# Minibinder variants against a DUF192 domain-containing protein

The site on this DUF192 domain-containing protein from Betaproteobacteria posed a mixed chemical problem. It consisted mostly of loops, with aromatic and aliphatic side chains lying among serines, asparagines, histidines and a few positive charges. A binder had to cover the greasy groups without leaving their polar neighbours short of hydrogen-bond partners.

Target sequence: MLRCRFFTLIILLLLAVESSATQTVPPAIPLKILNHRLSAEIAHTPTARSKGLMHRTQLDKNSGMLFIFPKTNIYSMWMLNTFIPLSVAFLDEKGVILNIADMSPHSLASHSSAQPAKYALEMNLGWFTEKNITTGVQVEGLEQAPQAE

Starting minibinder, 93 residues: ESEEFRRKLFALMQEMFRQDLELFEEFREFFRKKAREDGRSPEFDVVLDDEGYIFLTGPDESDPNIADALVRYQRDFLEEVLGVEDVEEFVNQ

Co-folded model of the target and the binder:
Amino acid sequence: MLRCRFFTLIILLLLAVESSATQTVPPAIPLKILNHRLSAEIAHTPTARSKGLMHRTQLDKNSGMLFIFPKTNIYSMWMLNTFIPLSVAFLDEKGVILNIADMSPHSLASHSSAQPAKYALEMNLGWFTEKNITTGVQVEGLEQAPQAE
Amino acid sequence: ESEEFRRKLFALMQEMFRQDLELFEEFREFFRKKAREDGRSPEFDVVLDDEGYIFLTGPDESDPNIADALVRYQRDFLEEVLGVEDVEEFVNQ
């Protein structure tokens, strides 16, 4: 009796998920690092930061996600339920890159900022290296970022 | 523990919970107990997200040990609740 109701509910949920598959994409802002432009989706709430780029199957070449933390602090990132390979740059309050780490899909390894960070920028694996972007480089466009929650 | 083991363990736990939601609720209670023993926030919790994957809520984002804690709680659950004698063998087949 319970299993039959549960099975019916699963079928209805699957149909509902199909109907809602086209909804909201988080807002994105244009950023610039050296002469390279990118579009960063915004993760400024606790739920958005925890979700990150989970379940994505691809990310456009110059698309990424900007994590905005409520306080400047040491932060850690991981690749739980994250299927695409990424690089993360941790940024101070001024948008200066503190350190960059490469992150493997599905990895539970923790990657921490080397110093207190205000932001983290995730891009496709190798994006920073390919463009010769390293520690100390300024990320431009952060004045467009919303305040974190 | 190796990165490969951690990934296999998580994948195994995820598949088990997809097949048995009552098992997930048992894990959730165990998770809360272990988290409190570690002195973590009462708001630190585990749920299944809208797509049925494990999702952590209320973590201390500055704590570098969250991933280690999740792995440890999963291993302890297999041993203490499910009675798995050799977790490494069980996970690796």

All binding outcomes here were computed from predicted structures, not measured. Each round mutated the template, meaning the best binder up to that point, and mutations were carried forward only where stated.

## Round 1: I54Y

Binder I54, in strand 2, made a backbone hydrogen bond to target N81. In this binder, I54Y reduced predicted binding. The variant could not be placed reliably on the target. Tyrosine offers the same backbone groups, so its bulk may instead have disturbed the seating of the strand.

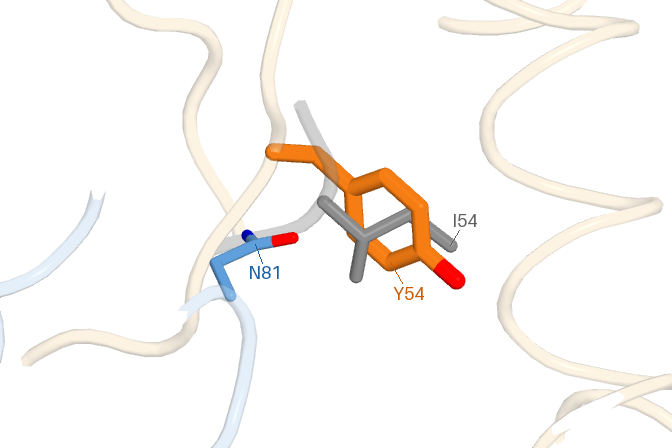
I54Y beside target N81, with the old side chain gray, the new one orange and the target's residues blue. These views use one predicted model apiece and draw its polar contacts as dashes; some don't hold up in repeat predictions, and the text doesn't count them.

## Round 2: E61H and L70P

Binder loop residue E61 formed a salt bridge with target R49, lay against Y75 and shared a backbone hydrogen bond with S76. Binder L70, in helix 3, touched target W78. Relative to the template, E61H with L70P lowered computed affinity. No dependable pose emerged. Losing the negative charge or putting proline inside a helix could each have been responsible.

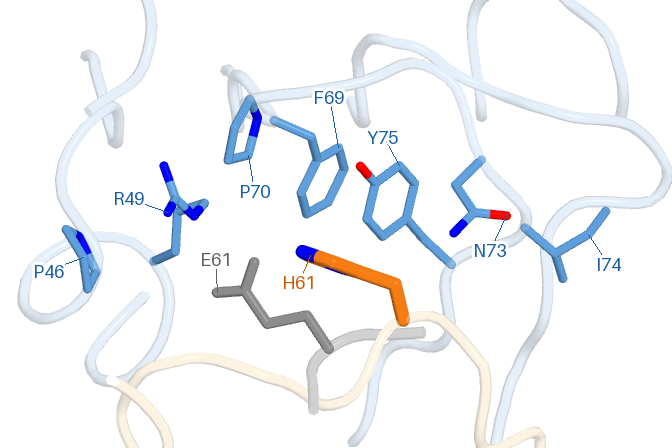
E61H among target residues including R49, F69 and Y75.

## Round 3: F55D and D63L

Binder F55, in strand 2, rested on target S50, K51 and M54, while binder loop residue D63 grazed target S76. The modelled interface with F55D and D63L was likely worse than the template's. Its geometry was uncertain. Replacing a ring with a carboxylate beside methionine plausibly cost nonpolar contact, although the two mutations were not separated.

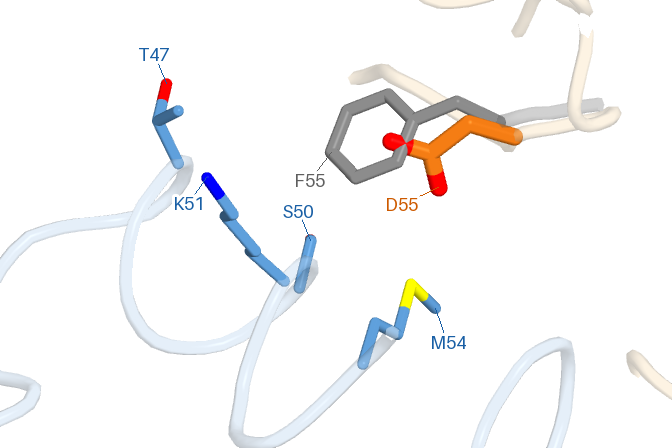
F55D laid onto the template's pose, near target S50, K51 and M54.

## Round 4: A67F

Binder A67, in helix 3, set its methyl group against target W78 and L108. Judged against the template, A67F gave diminished predicted binding. The binder found no convincing placement, perhaps because a phenyl ring needed more room than those two side chains allowed.

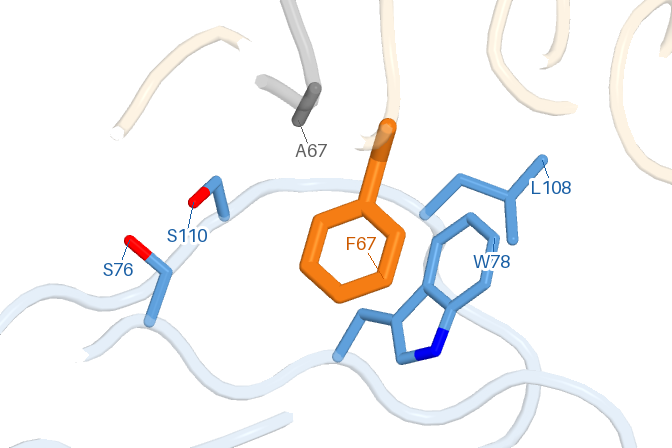
A67F with target S76, W78, L108 and S110.

## Round 5: P59T and A67P

Binder P59, in a loop, only brushed target S50, and binder A67 met target W78 and L108. Together, P59T and A67P boosted predicted binding, and both entered the template.

The new residues kept the same partners, and binder D49 gained a hydrogen bond to target H55. Proline is compact and often tolerated near the start of a helix, so it may have steadied this contact, but neither mutation could be credited alone.

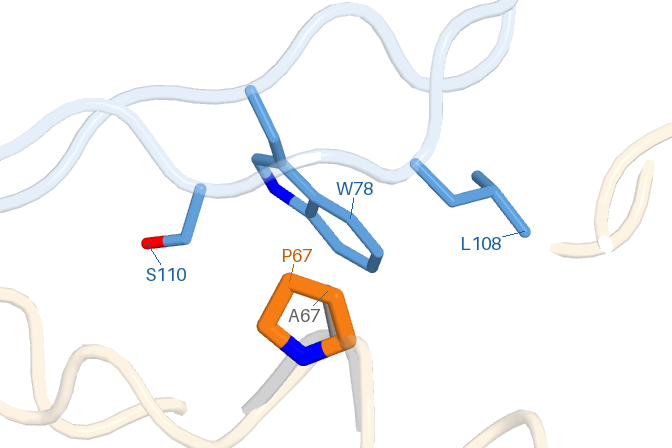
A67P with target W78, L108 and S110.

## Round 6: L56F and S62M

Binder L56, in strand 2, leaned on target W78, and binder loop residue S62 skimmed target N73, I74 and Y75. With the template as the baseline, L56F and S62M sharply lowered expected affinity. The complex had no trustworthy arrangement. Both side chains grew, so crowding at either position was a possible cause.

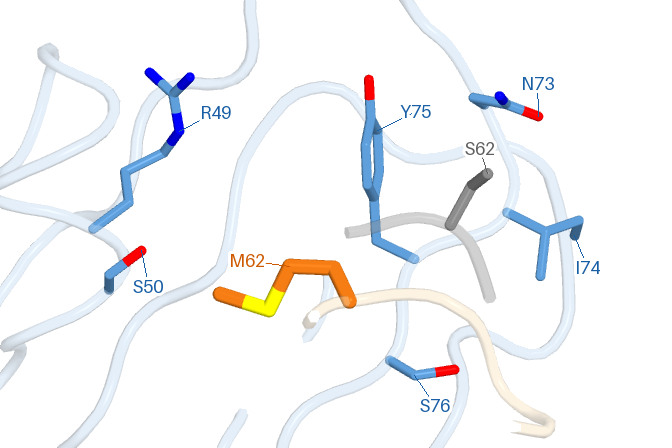
S62M laid onto the template's pose, near target N73, I74 and Y75.

## Round 7: F55I

In this template, binder F55 lay against target S50 and M54. The computed interface for F55I was likely poorer than the template's. Isoleucine scarcely reached either residue, although binder L56 gained a backbone hydrogen bond to target S50. The broad ring probably covered this surface in a way that a shorter, branched side chain could not.

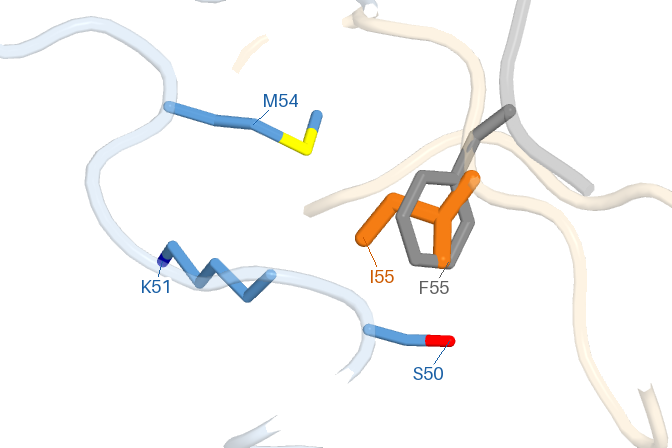
F55I beside target S50, K51 and M54.

## Round 8: R7Q

Binder R7, in helix 1, rested against target H106. Compared with the template, R7Q conferred improved predicted binding and was carried forward.

Glutamine kept that contact, while binder E3 lost a hydrogen bond to the backbone of target A109. The contacts did not explain the gain, though a shorter, neutral side chain may have suited the histidine's surroundings.

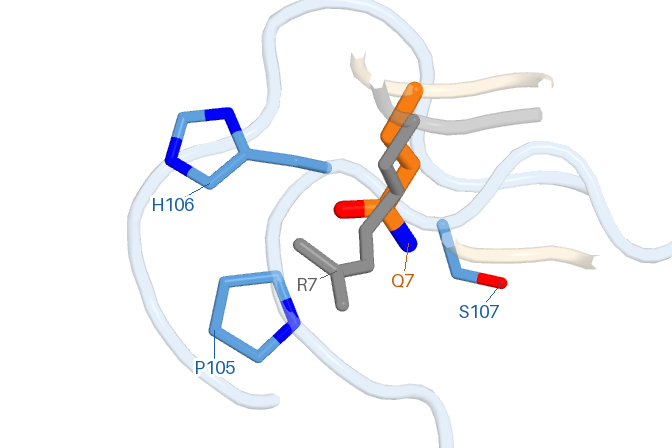
R7Q beside target P105, H106 and S107.

## Round 9: P67I

Binder P67 sat against target W78 and L108. In this binder, P67I greatly reduced modelled binding. Isoleucine still touched both, but binder L56 and L70 came away from target W78, and binder E3 lost its packing against target S107. As with phenylalanine, the likely trouble was excess bulk, here propping the surfaces apart.

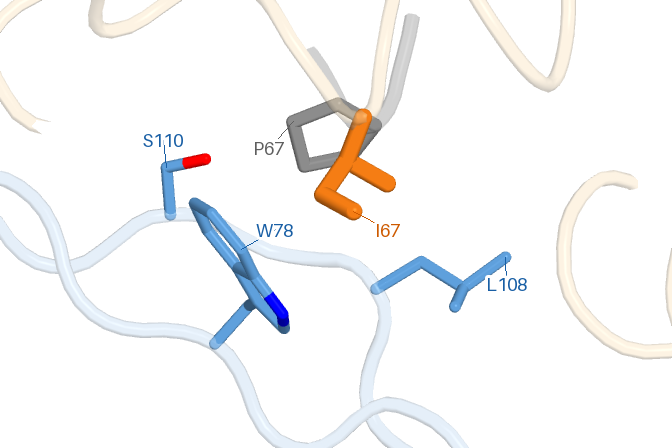
P67I with target W78, L108 and S110.

## Round 10: V47E

Binder V47, in strand 1, had no consistent contact with the target. Relative to the template, V47E lowered predicted affinity. Glutamate made no lasting contact either, which suggested an indirect effect. Valine favors strands, and a charged replacement may have unsettled the binder's fold.

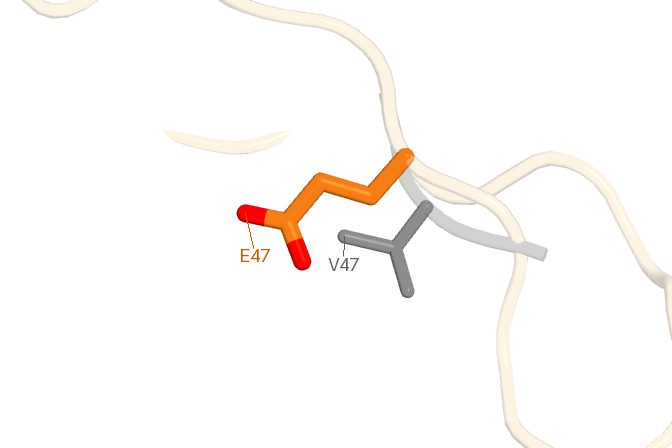
V47E, with no target residue close enough to be drawn.

## Round 11: Y53N

Binder Y53, in strand 2, spanned target H55, N81 and F83. The predicted interface for Y53N was likely far worse than the template's. Asparagine touched and hydrogen-bonded to target H55 but lost the other two partners. The added polar bond apparently could not replace the reach of an aromatic ring.

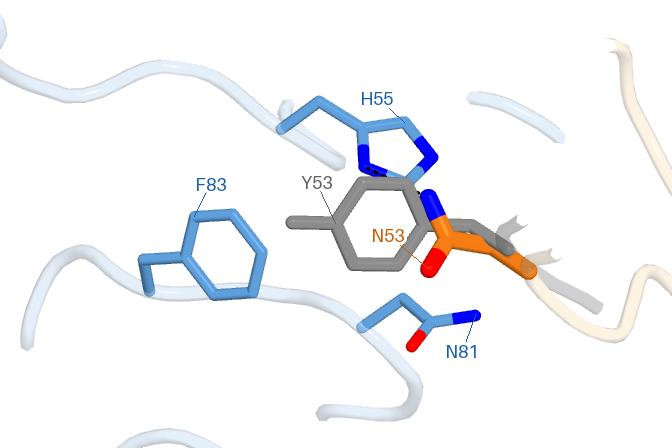
Y53N with target H55, N81 and F83.

## Round 12: A69P

Binder A69, in helix 3, did not steadily touch the target. Judged against the template, A69P conferred much weaker computed binding. No reliable pose was obtained. Proline lacks a backbone amide hydrogen, and here, deeper into the helix than position 67, it probably disrupted the segment facing target W78.

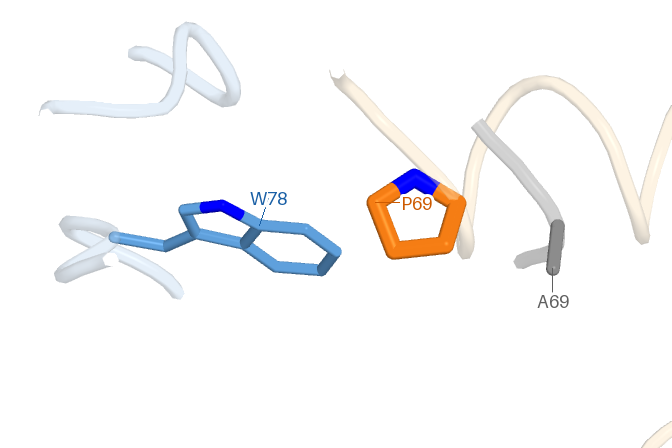
A69P with target W78.

## Round 13: F10H and D49T

Binder F10, in helix 1, pressed against target L80 and N81, while binder D49, in strand 1, lightly touched target H55. Together, F10H and D49T greatly reduced predicted binding.

Histidine retained target L80 and hydrogen-bonded to N81, and threonine remained at the fringe of target H55. The pose shifted, with binder L56 and L70 leaving target W78 and the latter leucine meeting target L80. Uncovering the tryptophan may have caused the decline, whichever mutation triggered it.

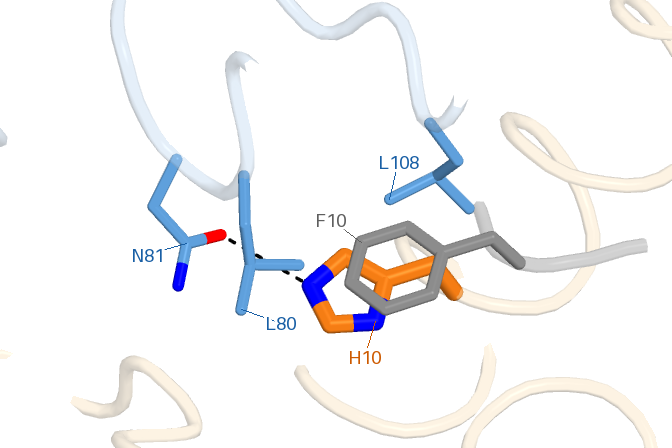
F10H with target L80, N81 and L108.

## Round 14: D63Q

Binder D63, in the loop before helix 3, made only glancing contact with target S76. Against the template baseline, D63Q steeply lowered expected affinity. The variant's placement was unresolved, and so faint a contact did not explain the loss. Aspartate often stabilizes turns and helix starts, so it may have held the binder's loop in shape.

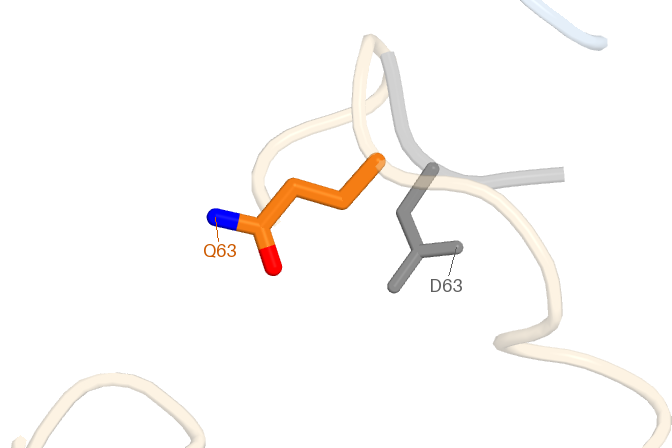
D63Q, with no target residue near enough to be shown.

## Round 15: F10I and F55I

Binder F10 contacted target L80 and N81, and binder F55 covered target S50, K51 and M54. The modelled interface with F10I and F55I was likely inferior to the template's.

Binder I10 met target L80 and L108, while binder I55 hardly reached target S50 and M54. Among other changes, binder L56 and L70 traded target W78 for L80. F55I had already been unfavorable alone, so the effect of F10I remained unclear.

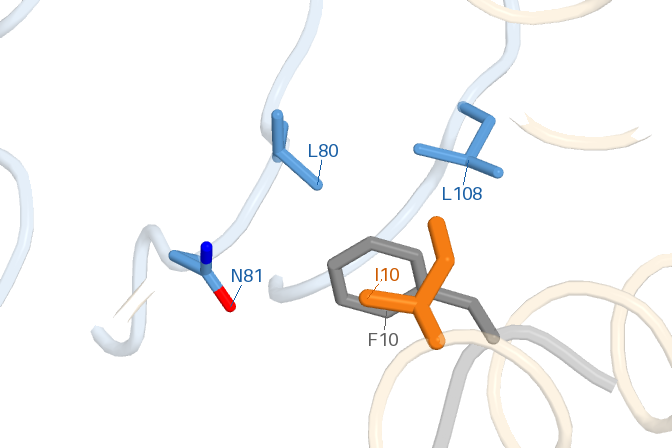
F10I with target L80, N81 and L108.

## Round 16: F10V

The ring of binder F10 still lay against target L80 and N81. Judged against the template, F10V conferred greatly improved predicted binding, and this variant became the template.

Valine only grazed target L80 and L108, so added contact at this position was not the explanation. Removing bulk may have let the surrounding interface settle. Histidine and isoleucine were also smaller than phenylalanine, but both were larger than valine and came with a second mutation.

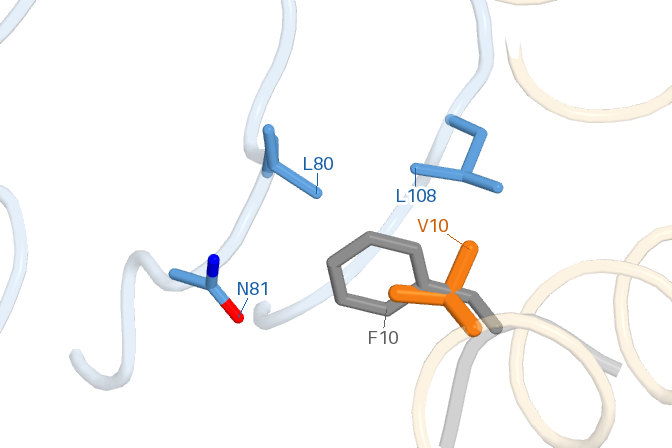
F10V with target L80, N81 and L108.

## Round 17: F55H and L56F

Binder F55 rested on target S50, K51 and M54, and binder L56 on target W78. In this binder, F55H with L56F greatly reduced computed binding.

Histidine made marginal contact with target M54 and H55. The new phenylalanine met target W78 and L80 and formed a backbone hydrogen bond to S50, while binder D49 lost its bond to target H55. Poorer coverage at binder position 55 and crowding at 56 were both plausible causes.

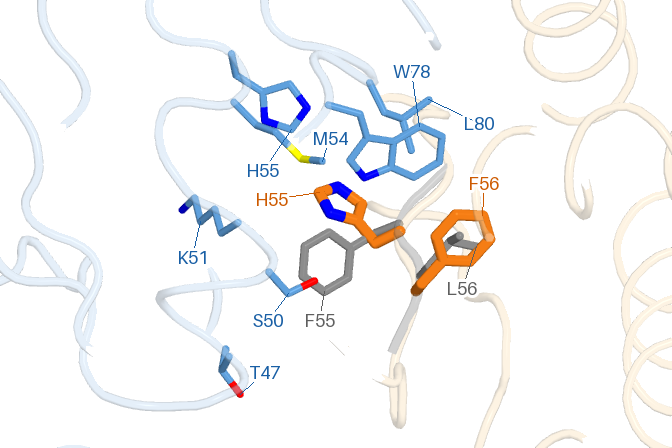
F55H and L56F with target residues including S50, M54, H55, W78 and L80.

## What this target wants from a binder

The best design overall came from round 16. It carried R7Q, F10V, P59T and A67P, had a confidently modelled interface, and was predicted to bind far better than the start.

Final sequence: ESEEFRQKLVALMQEMFRQDLELFEEFREFFRKKAREDGRSPEFDVVLDDEGYIFLTGTDESDPNIPDALVRYQRDFLEEVLGVEDVEEFVNQ

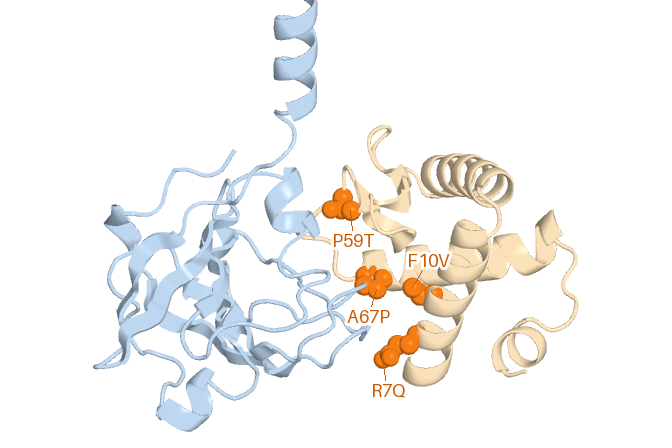
The whole final complex, with the target pale blue, the binder pale orange and side chains that differ from the start as orange spheres.

The predictions favored a nonpolar cluster around target W78, supplied by binder L56, I66, P67 and L70. Position 67 suited a compact residue, alanine or proline, over isoleucine or phenylalanine. Strand 2 did best with broad aromatic rings: binder Y53 across target H55, N81 and F83, and binder F55 across target S50, K51 and M54. In helix 1, the preference was for a small valine at 10 and a neutral glutamine at 7.

Polar contacts surrounded this packing in the final model. Binder E61 paired with target R49, binder D49 with target H55, binder E3 with target S107, and binder Q14 and the I54 backbone with target N81, although their separate contributions were not established.

The predictions argued against shrinking the strand 2 aromatics, enlarging binder I54 to tyrosine, or placing proline deeper in helix 3. They also favored retaining binder V47, D63 and A69, which made little or no target contact but probably supported the shape that the binder presented.